Side-chain substitutions in a minibinder for a MarR family regulator

The starting design is an 88-residue helical minibinder that rests mainly its first and third helices against the target, a MarR family transcriptional regulator from an Acidimicrobiia bacterium. All structures and binding outcomes here are computed, not measured.

Target sequence: MAADASRLGIDVWESMLRVHAALVPVLAGEVEAQTRLPLSWYDVLFELNSTDGKRLRMQDLGDRVVLSRTRVSRIVDEMVEAGLVEKSPDPEDGRASLAIITRNGRATLRRAAPVYLKAIDEHFTTHLQERELQALQSGLQRILDSLTPKTTGSTNEQPRVLKR

Starting design: SARRELYDRLLDILAEAYAEVVEDAESEEERRRLEENYELYKEEIEERLRRGEEVSESKVRRFKYFVTVFMGNFGRGDAEEWVRILLR

On binder helix 1, Glu20 pairs with target Lys54, and Asp24 with target Arg103, Arg106 and Arg110. On helix 3, Tyr65 and Phe66 lie against target Phe46, while Val69 and Phe70 cover a nonpolar stretch from target Leu109 to Leu117. Each mutant is compared with the baseline, the best design so far, and all substitutions are in the binder.

Is the design a worse binder after R62V + F66V?

Result: Yes, it is predicted to bind worse. In helix 3, Arg62 has no steady partner, but Phe66 touches target Phe46 and Val161. The smaller valine may cover them poorly, though the mutant cannot be placed reliably enough to tell.

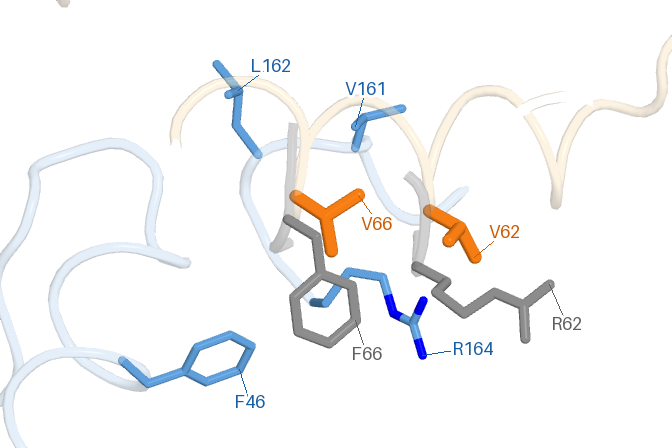
F66V and R62V near target Phe46 and Val161, with old side chains gray, new ones orange and target residues blue. Dashes in these pictures mark polar contacts in a single prediction; the description keeps to bonds found in a majority of the models.

Suppose E23D + D24L + F70Q were introduced. What would happen to binding?

Result: It would probably weaken greatly. Leucine cannot keep Asp24's salt bridges, glutamine makes Phe70's nonpolar contact polar, and Glu23, whose hydrogen bond to target Arg103 involves backbone, is shortened. With no dependable pose, the blame cannot be divided.

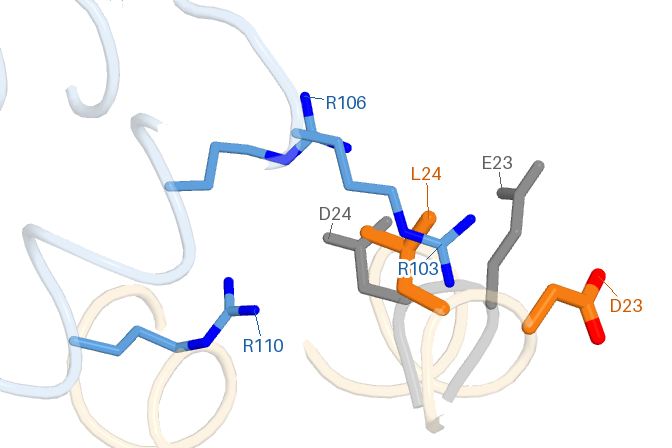
D24L and E23D, laid onto the earlier pose, beside target Arg103, Arg106 and Arg110.

Judge R62M + Y65W + F66L: does binding drop?

Result: Yes, predicted binding drops sharply. Both helix 3 rings that meet target Phe46 change, one growing and one giving way to leucine. The fit may suffer, but no trustworthy complex emerges to show how.

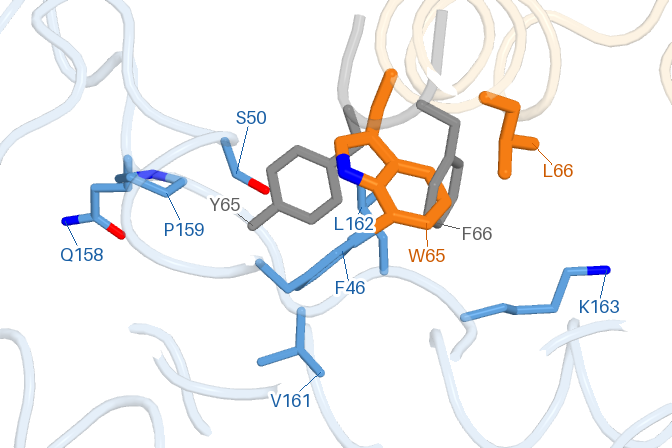
Y65W and F66L near target Phe46, Ser50 and Val161.

Is D24Y + W82H a poorer binder than the baseline?

Result: Yes, a far poorer one in the model, with an uncertain placement. Tyrosine removes the charge facing the target's arginines, and histidine shrinks the helix 4 ring touching target Leu117. Both mutants lacking Asp24 fare badly, suggesting that its charge matters.

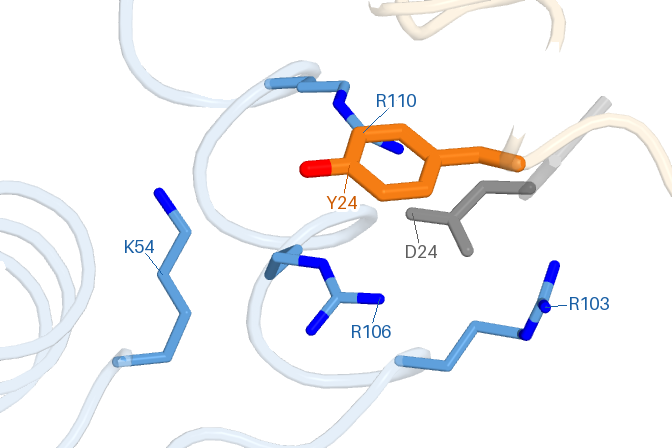
D24Y among target Lys54, Arg103, Arg106 and Arg110.

Any binding penalty from T68N + F70Y + G75S?

Result: None; the prediction is a bonus. Thr68 hydrogen-bonds to target Asn49, whereas the longer Asn68 bonds to both Asn49 and Arg110. Tyr70 keeps target Leu117 but loses Ala113 and Pro114, and loop position 75 has no steady contact either way. The pose shifts, bringing binder Glu81 near the like-charged target Asp121. The added hydrogen bond may outweigh that repulsion, although no substitution is tested alone. This mutant becomes the baseline.

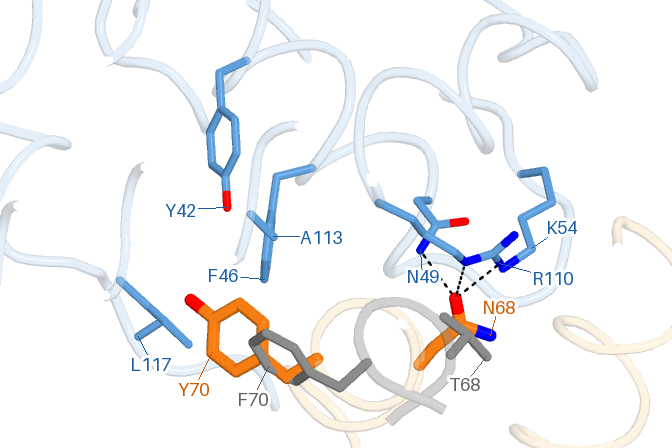
T68N and F70Y with target Asn49, Arg110, Ala113 and Leu117.

Is F66I + V69T + N73V a stronger or weaker binder than the baseline?

Result: Much weaker, by prediction. Phe66 and Val69 both lie against target Phe46, while loop residue Asn73 grazes target Pro114. Removing a ring and adding a hydroxyl at one nonpolar patch could be costly, but the pose is too uncertain to confirm it.

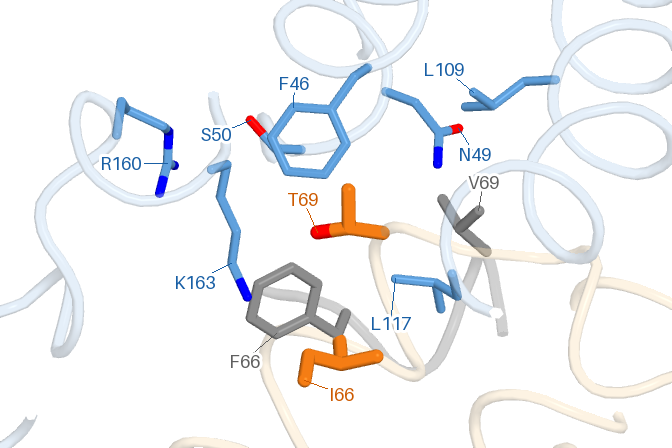
V69T and F66I around target Phe46, Asn49 and Leu109.

Does the design bind worse after E23W + E26Q + R61A?

Result: Yes, it is computed to bind far worse and finds no reliable position. Glu23 and loop residue Glu26 only brush target Arg103 and Ala107, and Arg61 has no steady partner, so contacts explain little. Losing acids near an arginine-rich surface may contribute.

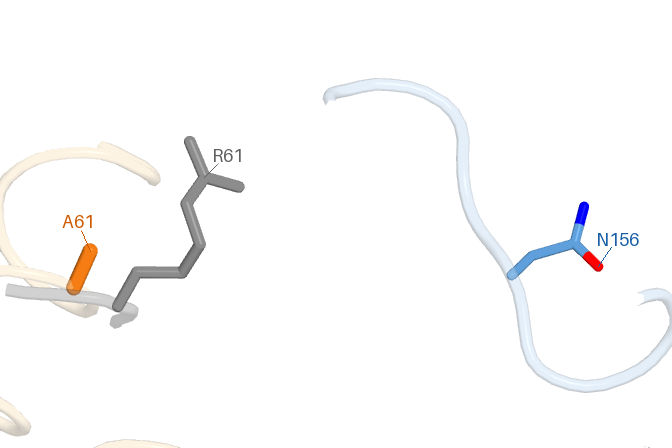
R61A near target Asn156.

What would happen to binding if R62L + F66I + N73V were introduced?

Result: It would likely improve greatly. Val73 settles against target Pro114, a nonpolar ring that should suit it better than asparagine. Ile66 only skims target Phe46, which binder Tyr70 now reaches, and Leu62 gives up arginine's faint contacts. Binder Glu26 gains a salt bridge to target Arg111, and Glu81's unfavorable pairing disappears, as does Trp82's contact with target Leu117.

F66I and N73V also appeared in a losing mutant, with V69T in place of R62L, so their effect evidently depends on their company. All three substitutions enter the baseline.

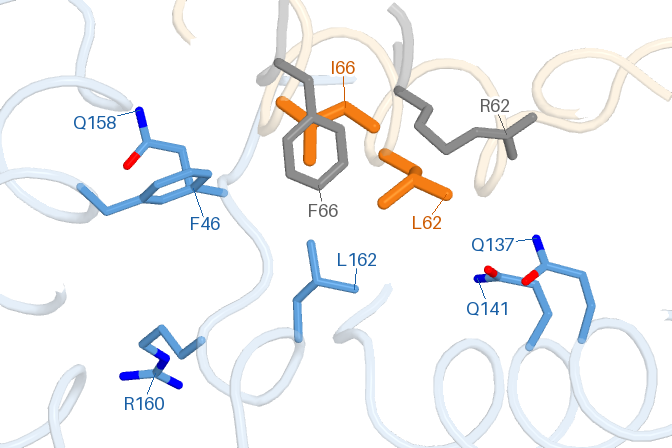
F66I and R62L near target Phe46, Gln137 and Gln158.

Judge L6R + K42R + V69T: does binding drop?

Result: Yes, it drops steeply in the model, leaving no credible pose. Leu6 and Lys42, in helices 1 and 2, have no steady target contact, while Val69 touches target Phe46 and Leu109. The new hydroxyl could be responsible, but so could a disturbance of the binder's own fold.

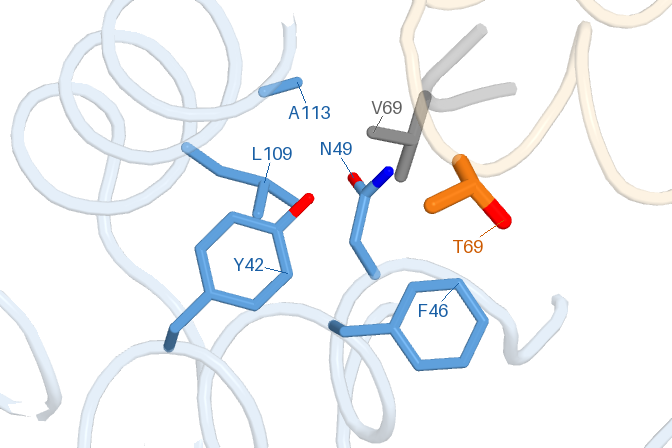
V69T beside target Phe46, Asn49 and Leu109.

Is L62I + Y65F + V73S a poorer binder than the baseline?

Result: Yes, it is predicted to be poorer. Phe65 keeps target Phe46 and Ser50 but lacks the hydroxyl that bonded to target Glu47. Ser73 still meets target Pro114, with less nonpolar surface, and Ile62 makes only glancing contacts. Binder Tyr70 also leaves Phe46. The lost hydrogen bond and looser packing plausibly add up.

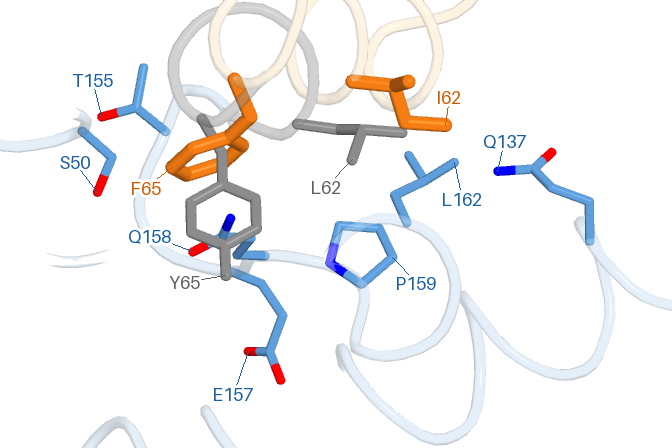
Y65F and L62I near target Ser50, Gln158, Pro159 and Leu162.

Any binding penalty from K64L + Y70M + F74Y?

Result: Yes, a heavy predicted penalty. Leucine cannot replace the salt bridge from Lys64 in helix 3 to target Asp52. Methionine removes a ring spanning target Phe46, Ala113 and Leu117, and loop residue 74 gains a hydroxyl beside Leu117. Any could hurt, and the new contacts are unresolved.

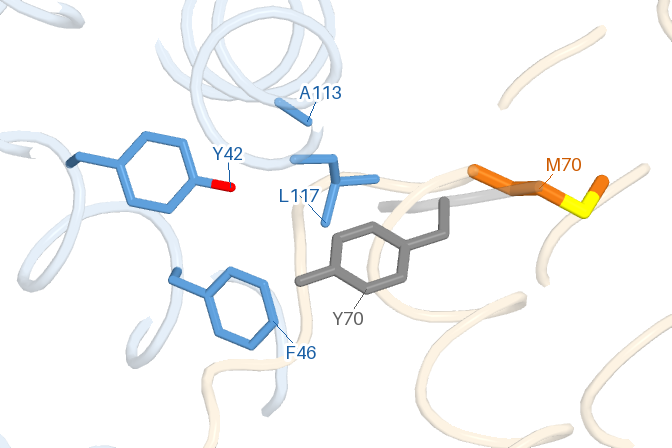
Y70M, laid onto the earlier pose, with target Phe46, Ala113 and Leu117.

Is E26F + K64I + Y65F stronger or weaker than the baseline?

Result: Far weaker, as modelled, and without a convincing pose. The substitutions remove the groups that bind target Arg111, Asp52 and Glu47, respectively. Nonpolar side chains probably serve these charged partners badly.

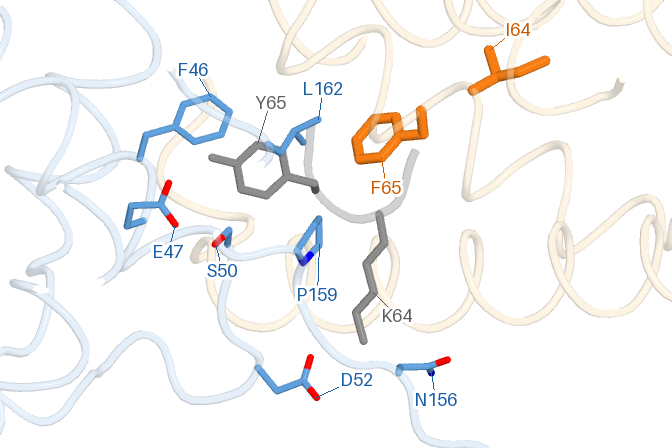
Y65F and K64I, laid onto the earlier pose, near target Phe46, Glu47 and Asp52.

Is the design a worse binder after S58P + K64M + Y65F?

Result: Yes, it is expected to bind much worse. The links to target Asp52 and Glu47 are again ruled out, along with Ser58's hydrogen bond to target Asp145. Proline might also distort helix 3, though the placement is too doubtful to say.

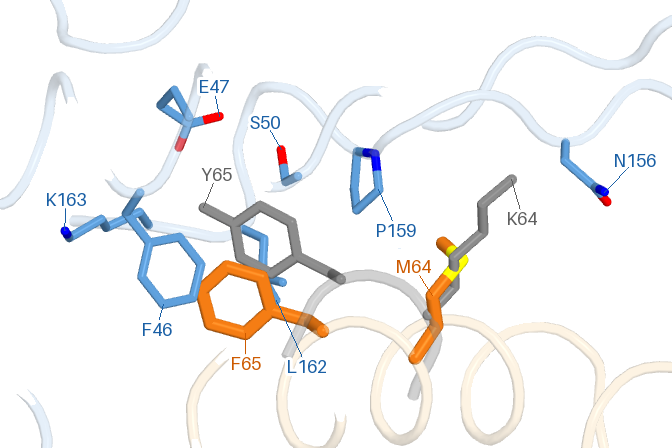
Y65F and K64M, laid onto the earlier pose, near target Phe46, Glu47 and Ser50.

Suppose S58N + V73I were introduced. How would binding respond?

Result: It would probably weaken a great deal. Both substitutions keep their chemical character but add bulk, one facing target Asp145 and the other target Pro114. Space may be tight at either site; no reliable complex shows which.

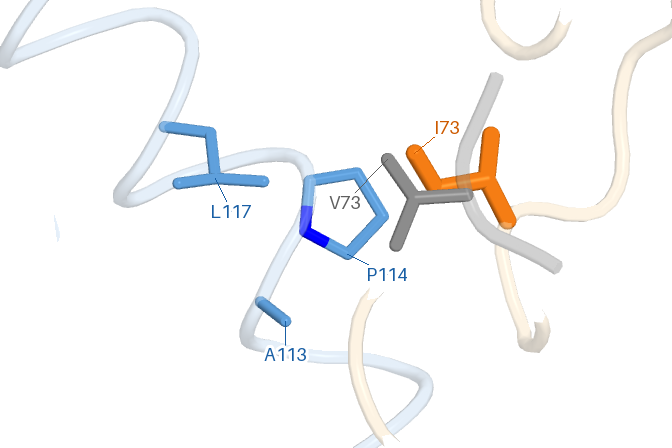
V73I beside target Ala113, Pro114 and Leu117.

Judge E26M + R88H: does binding drop?

Result: Yes, computed binding falls sharply, and the pose becomes uncertain. Glu26 pairs with target Arg111, and the terminal Arg88 with target Glu130. Methionine is neutral and histidine mostly so, making lost charge pairing a likely cause.

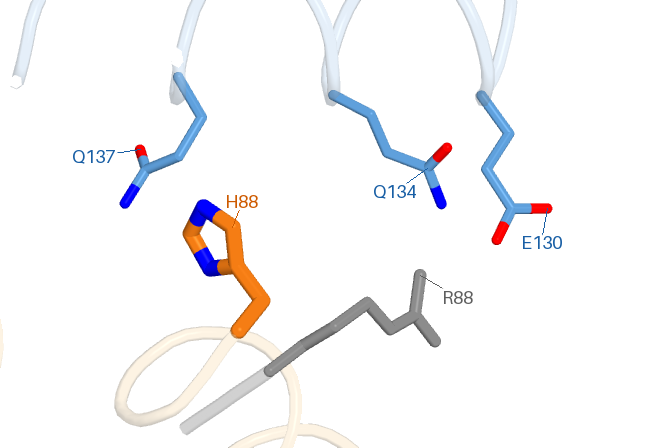
R88H, laid onto the earlier pose, near target Glu130, Gln134 and Gln137.

Is L62E + Y65E + Y70L a poorer binder than the baseline?

Result: Yes, far poorer by prediction. Glu62 finds no steady partner, Glu65 only brushes target Phe46 and Arg160, and Leu70 keeps just target Leu117. The binder shifts, gaining contacts through Asp24 and Trp82 but losing the links from Glu23, Glu26 and Asn68 to target arginines. Stripping both rings from Phe46 probably unseats helix 3.

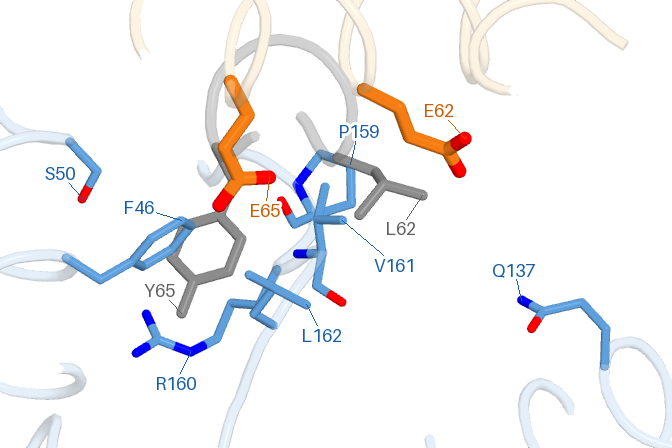
Y65E and L62E near target Phe46, Ser50 and Arg160.

Any binding penalty from V69T + L86Q?

Result: None; a gain is predicted. Thr69, similar in shape to valine, keeps target Phe46 and Leu109 and adds a hydrogen bond to target Asn49. Position 86 in helix 4 has no steady contact before or after. The new bond is an appealing explanation, but V69T appeared in two losing mutants, so accompanying substitutions seem to matter and Gln86 may contribute. Both are kept.

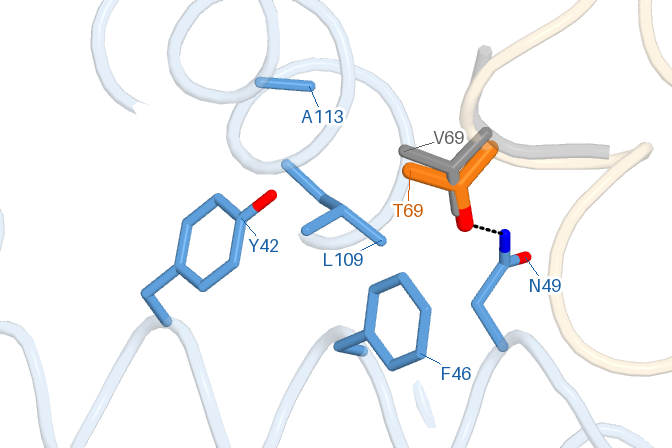
V69T with target Phe46, Asn49 and Leu109.

This mutant is the best overall, with a confidently modelled interface and far better predicted binding than the start. It carries R62L + F66I + T68N + V69T + F70Y + N73V + G75S + L86Q.

Final design: SARRELYDRLLDILAEAYAEVVEDAESEEERRRLEENYELYKEEIEERLRRGEEVSESKVRLFKYIVNTYMGVFSRGDAEEWVRIQLR

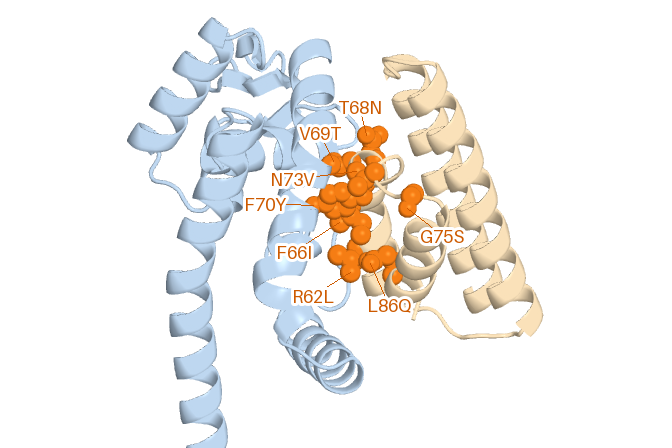
The whole final complex, with the target pale blue, the binder pale orange and side chains that differ from the start as orange spheres.

The predictions favor a nonpolar center edged with hydrogen bonds and complementary charges, though every substitution was tested in combination. At the center, they favor binder Tyr65 and Tyr70 against target Phe46, with Tyr65's hydroxyl reaching Glu47, a compact Val73 on target Pro114, and Phe74 on target Leu117. Binder Asn68 and Thr69 supply modestly sized polar groups for target Asn49, while position 66 can do without a ring in the right setting.

Around the edge, they favor acids at binder positions 20, 24 and 26 for the target's Lys54 and arginines, Lys64 for target Asp52, a small Ser58 for target Gln141 and Asp145, and Arg88, which ends up bonded to target Gln137. They disfavor neutralizing the charges at 24, 26, 64 and 88, removing the hydroxyl at 65 or the ring at 70, and adding bulk at 58 and 73 together.